The target is a nucleotidyltransferase-related protein from Geobacter, possibly a single domain of it, and the binder is a nanobody. Residues are numbered sequentially along each chain as shown.

Target sequence: MVCGKCEQGFPPVNLMDCDMEQLKTELAPIFAKYHDEIVAAYLFGSTASGLTSSLSDIDIAVLPRNTDKVSGATLKFHLYADLCRKLNRNDIDLMMMGLSGNLILNDEILRNGKLLYVTDHDARDDFELKVLHRCTDFKFQRRYAMGV

Starting nanobody sequence: QVQLQESGGGLVQPGGSLRLSCAASGFTSGFAVAGWFRQAPGKEREFVAASLSIADFTNYADSVKGRFTISTDNAKNTVYLQMNSLNSGDTAVYYCAADSDIRGKMDSAERYDYWGQGTQVTVSS

Backbone model:
């Protein structure tokens, strides 16, 4: 299968040529290495929607268990390296999800992204509710500022 | 405030070697990623090499693989580029770039917030 060739240094894999289950299987060992540090991982962007081109990027979002910036940064760098090695690419986009980040993008990932890995469904649900509350507050603040 | 300072450029004969250094200051926890780019007159800035500071991962442009080696000294917040077997195509201003975060592609100049002023490398007979 084309997805299995990344470990052999072959050209980058077009994810639309691979079953989503194949991608989950190939990436699972990487996420499992960090099982205690992540809550969930998602594929998002054009690759997740099935709209890929010959220049397609791989967009991965990870919800960390610890949202402390120092812990999150260290996790991000190690994940980035492991994912790049596994996929034989230097062009992945890795986003660490958190409430201080891009609220609209977080909401889109939670609604439309493809789940790659999950360790804690309750923690994921809690984050989803917090994002929803932040989106509601954001809309309220904009309406208030504009109405005054 | 983050500052990057390159050194080690100069004039060298074909087949010669140079070692570039880039000293970084002002990063609170050090840099996460650092790289080298180069720009020849009249050409777009192009990627040369990049390295992660805390994970063992490096990337090179095809044109320099096997000839150039990027390395880091995290204790000194310094990035090096060892350039061997230089040829006229390597003549350019070399720029150090670094960031405290990884925002996508390591080989894309627009993903780096901090840049040095550049150091000239000239390969001539």

All structures and all effects on binding described here are computed predictions; none has been measured.

The first design carries one mutation, Gly104 to Ile, in CDR3 of the nanobody. Computed binding goes down sharply, and the starting sequence remains the working design. Gly104 sits against the target's helix, where its backbone hydrogen-bonds to Tyr80. The model gives no trustworthy placement for Ile104, so its new contacts can't be read. A likely reason for the loss is size: glycine has no side chain, and isoleucine puts a bulky, branched one into a tight spot.

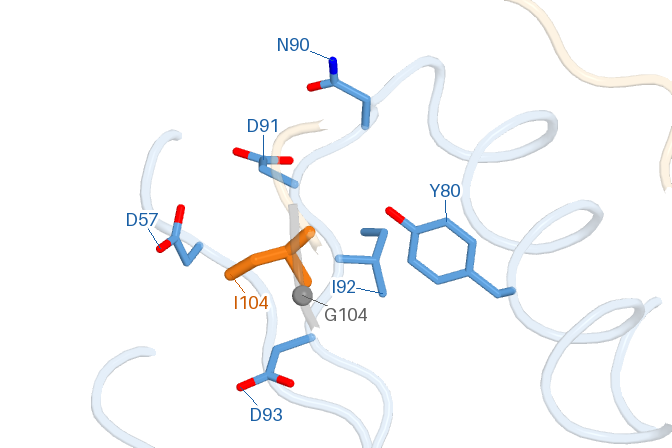
Close-up of Gly104 to Ile, with the old side chain in gray, the new one in orange and target residues in blue, among them Tyr80, Asn90 and Asp91. Only one of the repeated predictions is pictured each time, with dashes for its possible hydrogen bonds; the text follows the consensus of the predictions, so the two can differ.

The next design combines Leu52 to Tyr in CDR2 with Gly104 to Ala and Asp107 to Gly in CDR3. It brings a large predicted loss, and the working design is unchanged. Leu52 packs on the target's Tyr80 and Ala81, while Asp107 packs on and hydrogen-bonds to Asn90, in a loop beside the helix. The variant's pose is too uncertain to show what replaces these contacts. Glycine at 107 has no side chain with which to hold Asn90, which may contribute, but the three mutations can't be separated.

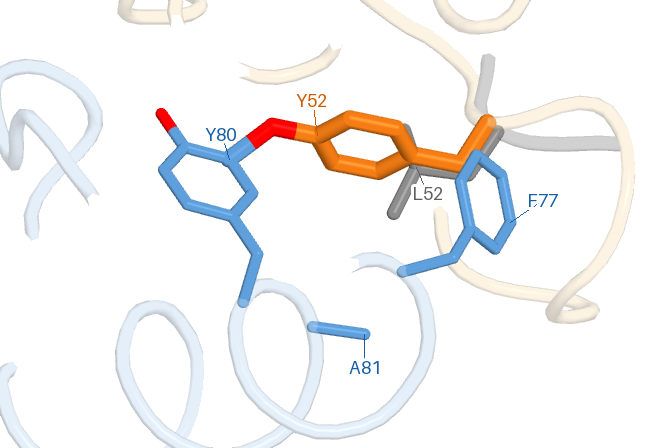
Close-up of Leu52 to Tyr, with the target's Phe77, Tyr80 and Ala81.

Now Ala32 to Pro in CDR1 is joined by Lys105 to Arg and Asp107 to Asn in CDR3. This design is a predicted gain, and all three mutations are carried forward. Pro32 still packs on the target's Phe77, as Ala32 did. Lys105 paired with Asp57 alone; Arg105 forms salt bridges with Asp57, Asp59 and Asp93, and its side chain also hydrogen-bonds to the backbone of Asp91. Asn107 keeps its hold on Asn90 and adds packing on Asp91. The gain comes even though Gly104 gives up its hydrogen bond to Tyr80. Arginine's broad, positively charged head probably suits this acidic patch, though the design doesn't show which mutation matters most.

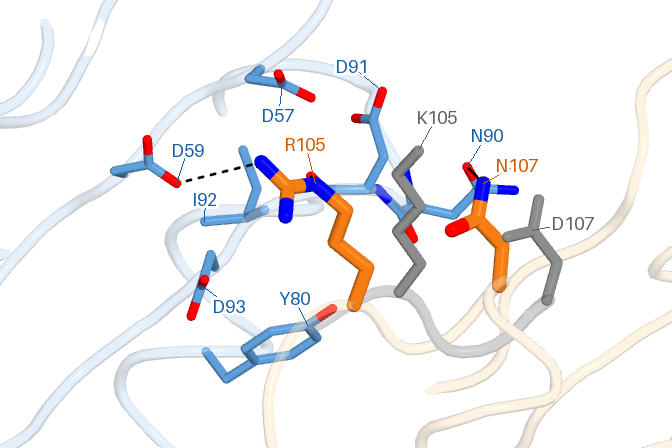
Close-up of Lys105 to Arg and Asp107 to Asn, with target residues including Asp57, Asp59, Asn90, Asp91 and Asp93.

Another triple follows: Ile54 to Phe and Phe57 to Asp in CDR2, with Ile102 to Met in CDR3. Computed binding goes down by a wide margin, so none of these is kept. In the working design Ile54 packs on the target's Phe77, Phe57 covers Ala81, Cys84 and Arg85, and Ile102 packs on Phe77 and Tyr80 while its backbone hydrogen-bonds to Lys76. No reliable pose emerges for the variant. Exchanging the large, greasy Phe57 for a small, charged aspartate plausibly hurts, but the design doesn't isolate that change.

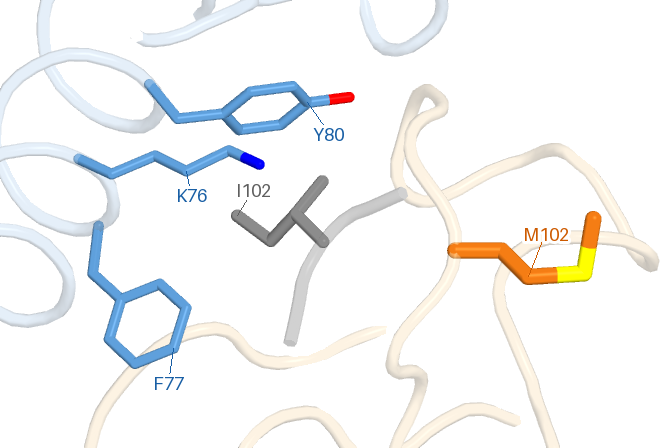
Close-up of Ile102 to Met, with the variant laid onto the earlier design's pose and the target's Lys76, Phe77 and Tyr80 drawn.

Ser29 to Gly, a single mutation in CDR1, leaves computed binding essentially where it was, and the working design keeps Ser29. Neither residue makes a lasting contact with the target. Removing a small polar side chain that touches nothing would be expected to matter little.

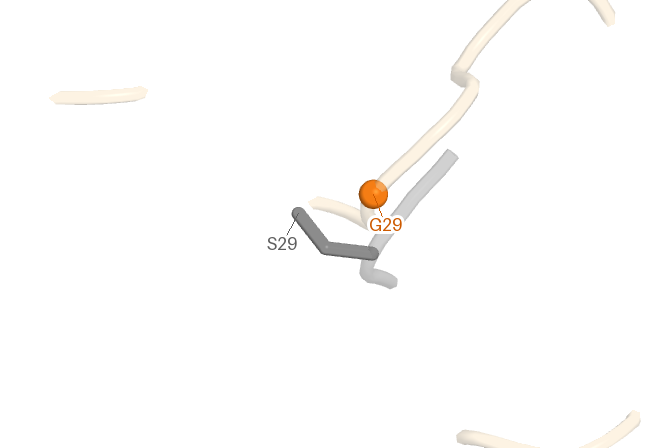
Close-up of Ser29 to Gly, with no target residue close enough to be drawn.

The following design places three large aromatics together: Phe57 to Trp in CDR2, and Gly104 to Tyr and Met106 to Tyr in CDR3. The result is a large predicted loss, and the working design stands. Before the change, Phe57 lies over Ala81, Cys84 and Arg85 of the target, Gly104 only grazes Tyr80, Ile92 and Asp93, and Met106 packs on Tyr80, to which its backbone also hydrogen-bonds. The new contacts can't be placed with confidence. The added bulk, particularly at Gly104, is a reasonable suspect, although the mutations were made together.

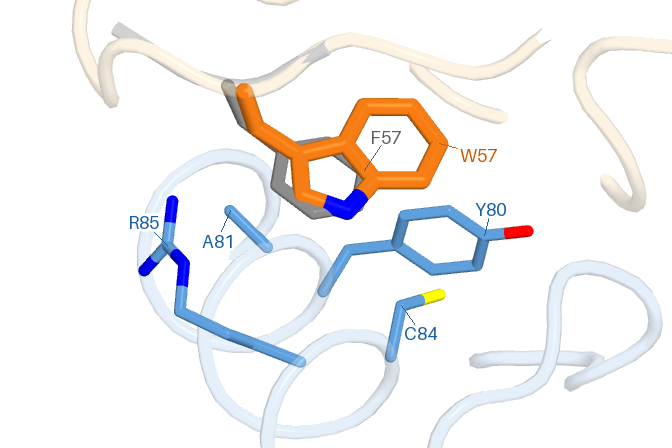
Close-up of Phe57 to Trp, with the target's Tyr80, Ala81, Cys84 and Arg85.

Gly104 to Thr is then tested alone. Computed binding again falls steeply, and glycine stays. Gly104 makes only light contact with the target here, so little direct binding is lost with it. The model can't settle where Thr104 goes. Since threonine is smaller than isoleucine and partly polar, the predicted penalty seems to come from having a branched side chain here at all, rather than from greasiness.

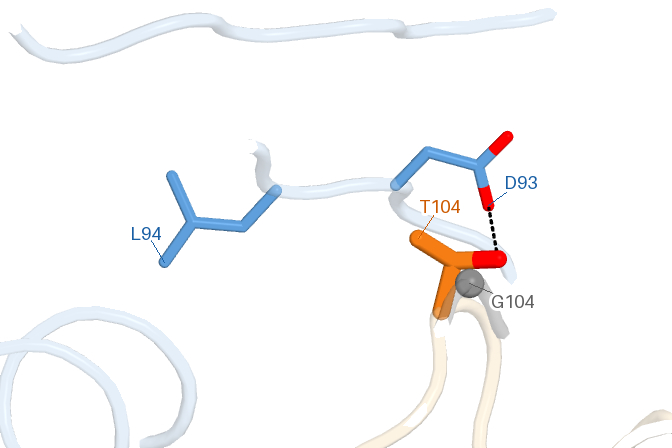
Close-up of Gly104 to Thr, with the target's Asp93 and Leu94.

Ile54 to Asn, in CDR2, makes no real difference to predicted binding, and isoleucine is retained. Ile54 packs on the target's Phe77. Asn54 keeps that contact, and its backbone gains a hydrogen bond to His78. The new bond may make up for the smaller nonpolar surface, leaving the balance even.

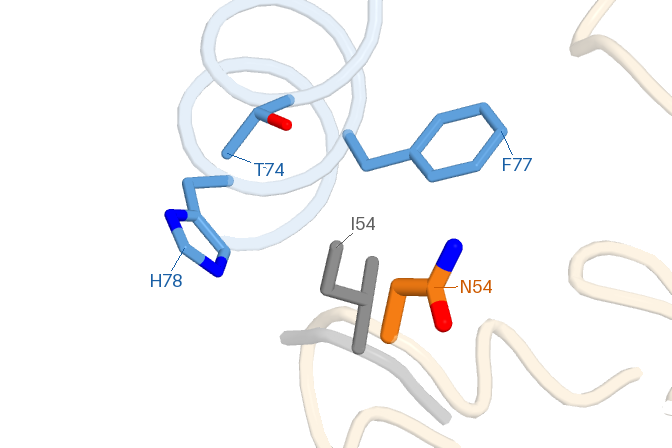
Close-up of Ile54 to Asn, with the target's Thr74, Phe77 and His78.

In CDR3, Asp101 to Glu gives a predicted gain, and Glu101 joins the working design. The contacts make this surprising: Asp101 forms a salt bridge with the target's Lys76, whereas Glu101 loses it and only brushes Phe77. Nearby, Ile102 now packs on Lys76 and Met106 on Asn90. These shifts may help, but the contacts at 101 itself don't explain the improvement.

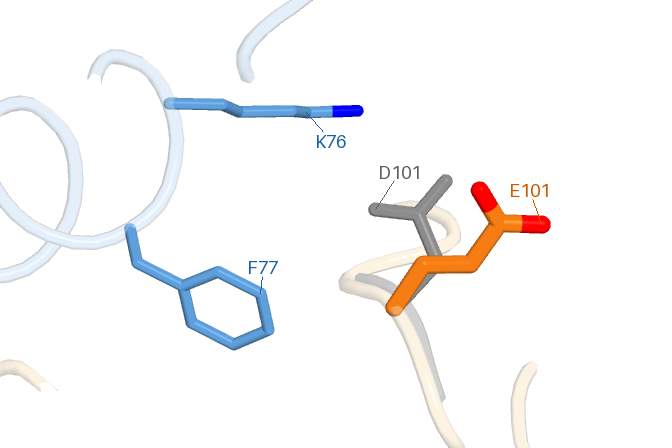
Close-up of Asp101 to Glu, with the target's Lys76 and Phe77.

The next design changes three positions: Pro32 to Ala, Arg105 to Lys and Asn107 to Tyr. It suffers a large predicted loss, and Pro32, Arg105 and Asn107 all stay. Ala32 still packs on the target's Phe77. Lys105 keeps a salt bridge with Asp59 but loses the one with Asp93 and the hydrogen bond to the backbone of Asp91. Tyr107 packs on Asn90 and Asp91 without the hydrogen bonds Asn107 made to Asn90. Val33 and Leu52 also come away from Phe77, and Ala55 from His78. The loss of polar contacts around the loop probably matters, though no single mutation can be blamed.

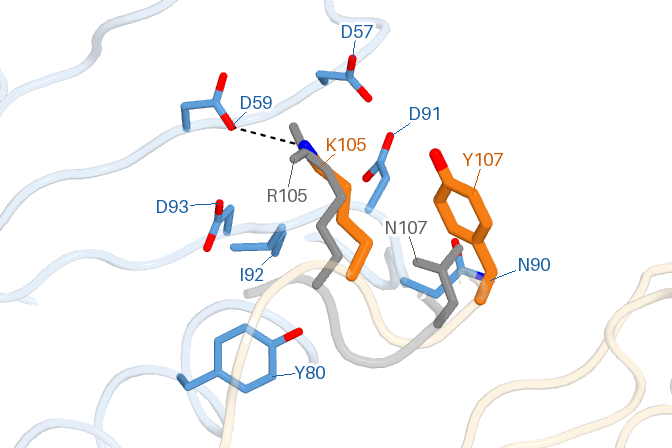
Close-up of Arg105 to Lys and Asn107 to Tyr, with target residues including Asp59, Asn90, Asp91 and Asp93.

Ile54 to Arg returns to the middle of CDR2. Computed binding goes up, and Arg54 is carried forward. Like isoleucine, Arg54 packs on the target's Phe77; elsewhere, Met106 picks up packing on Cys84. Arginine's long side chain can lie against an aromatic ring while its charge stays in water, which may be why it does well here. The listed contacts alone don't account for the gain.

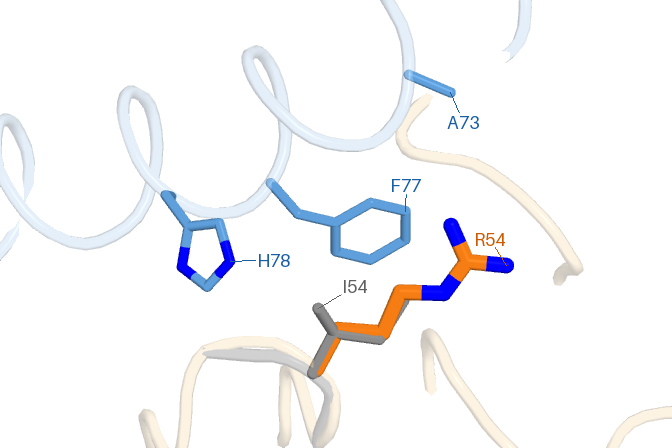
Close-up of Ile54 to Arg, with the target's Ala73, Phe77 and His78.

Asp56 to Gly, also in CDR2, is a predicted loss, so Asp56 remains. The backbone of Asp56 hydrogen-bonds to Arg85 on the target's helix; Gly56 merely skims that residue. Arg105 gains packing on Ile92, evidently not enough to compensate. Glycine's more flexible backbone may hold the hydrogen bond less well.

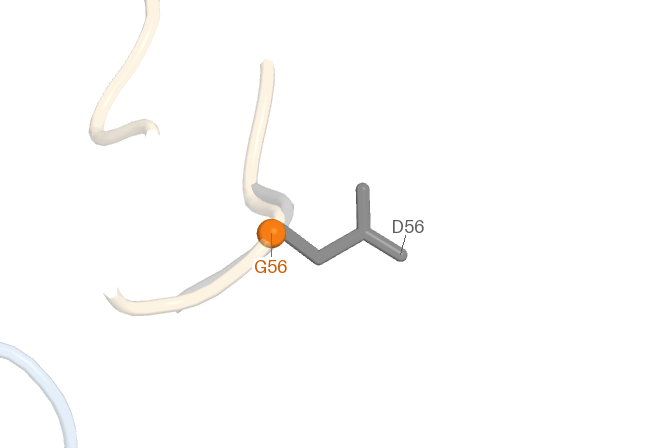
Close-up of Asp56 to Gly, with no target residue close enough to be drawn.

Here Asp56 to Gly is combined with two CDR1 mutations, Ser29 to Gly and Val33 to Ile. Computed binding is about level with the working design, which is left as it is. Gly56 again loses the hydrogen bond to Arg85, and Ile33 no longer holds the target's Phe77. Ala55, Phe57 and Met106 each lose a contact as well, while Leu52 gains Ala81 and Arg105 gains Asp57 and Ile92. These gains may offset the losses, but the contacts don't show which mutation makes Gly56 tolerable here.

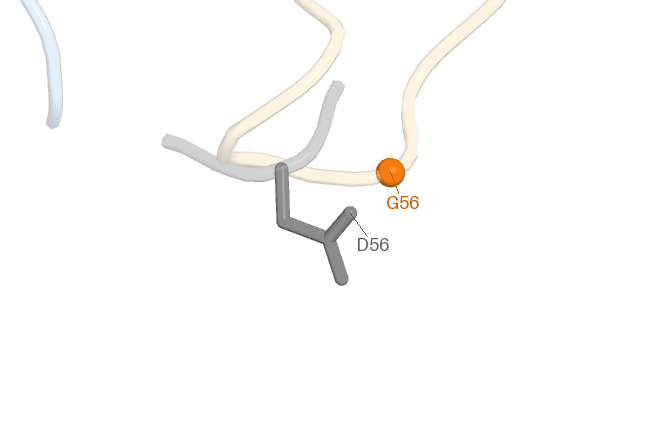
Close-up of Asp56 to Gly, with no target residue close enough to be drawn.

Another combination brings Arg54 to Pro in CDR2 together with Ile102 to Val and Arg105 to Lys in CDR3. Predicted binding drops heavily, and all three original residues stay. Pro54 still touches the target's Phe77. Val102 keeps its backbone hydrogen bond to Lys76 and its packing on Phe77 and Tyr80, but no longer packs on Lys76. Lys105 pairs with Asp57 instead of Asp59 and loses the hydrogen bond to the backbone of Asp91. Met106 lets go of Cys84 and Asn90. Lysine's single charged amine probably serves this acidic, polar site less fully than arginine, but the share of each mutation is unknown.

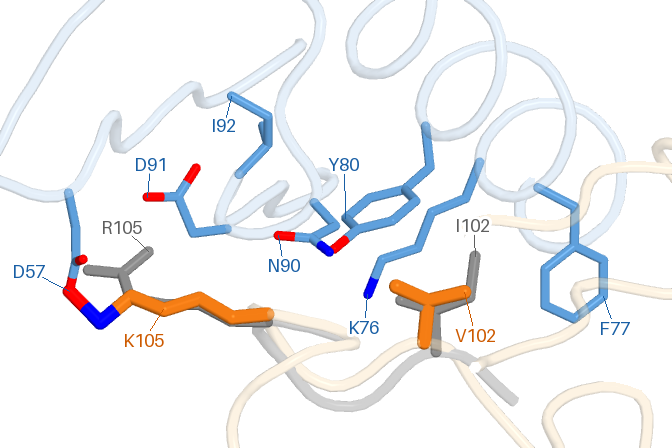
Close-up of Arg105 to Lys and Ile102 to Val, with target residues including Asp57, Lys76, Phe77, Tyr80 and Asp91.

One more design pairs Asp56 to Gly with Ser29 to Gly and Thr58 to Ser. It is a predicted loss, and the working design is kept. Positions 29 and 58 make no steady contact with the target before or after. Gly56 once more gives up the hydrogen bond to Arg85, Ala55 loses His78 and Met106 loses Cys84, against one gain, Leu52 on Ala81. The missing hydrogen bond is the likeliest contributor, though the mutations came together.

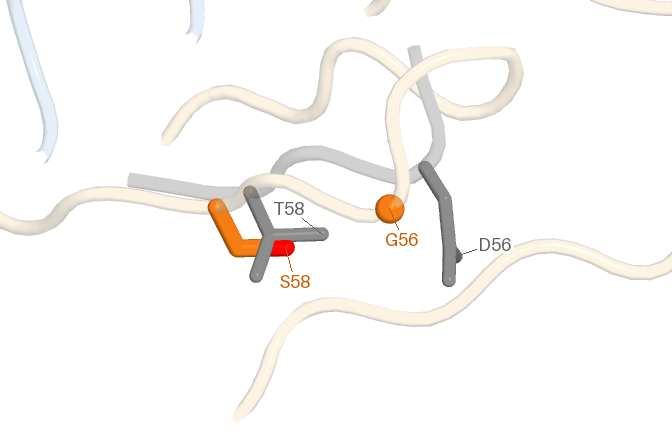
Close-up of Asp56 to Gly and Thr58 to Ser, with no target residue close enough to be drawn.

The best design overall is therefore the one completed by Arg54. It differs from the start by Ala32 to Pro, Ile54 to Arg, Asp101 to Glu, Lys105 to Arg and Asp107 to Asn, and is a large predicted gain over it. Its modelled interface is only moderately certain.

Final nanobody sequence: QVQLQESGGGLVQPGGSLRLSCAASGFTSGFPVAGWFRQAPGKEREFVAASLSRADFTNYADSVKGRFTISTDNAKNTVYLQMNSLNSGDTAVYYCAADSEIRGRMNSAERYDYWGQGTQVTVSS

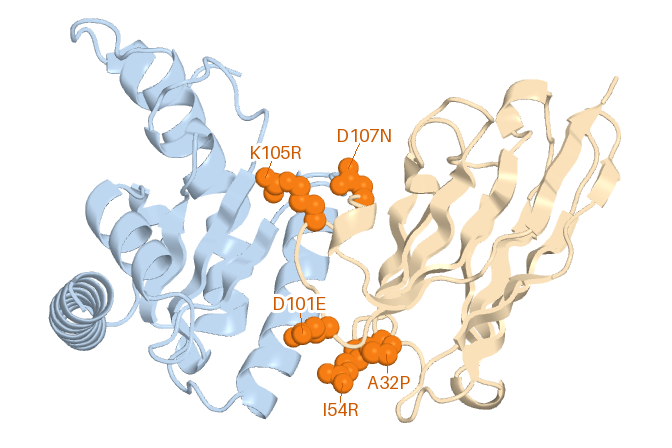
The whole final complex, with the target in pale blue, the binder in pale orange and the side chains that differ from the start as orange spheres.

What this target wants, as far as the predictions go, is a nonpolar surface against its helix and polar, positively charged reach toward the neighboring loop and strands. Leu52, Phe57, Ile102 and Met106 cover the helix around Phe77, Tyr80, Ala81 and Cys84. The predictions favor keeping them nonpolar, although their replacements were tried only in combinations. Position 54 is more forgiving: it lies on Phe77, accepts asparagine without cost, and does best with arginine.

At 105 the predictions favor arginine, facing Asp59, Asp91 and Asp93; every design that returned to lysine did much worse, always with other changes alongside. Asparagine suits 107, where it holds Asn90, and Asn59 supports the same residue. Proline at 32 belongs to a favorable combination, but its own share is unknown. Glutamate at 101 is favored without a clear explanation.

The clearest warning concerns Gly104: isoleucine and threonine each brought a large predicted loss alone, and designs with alanine or tyrosine there also failed to improve. It is best left as glycine. Asp56 is better kept too, since glycine there loses the hydrogen bond to Arg85, though one combination tolerated it. Ser29 touches nothing, and changing it alone offers no predicted benefit.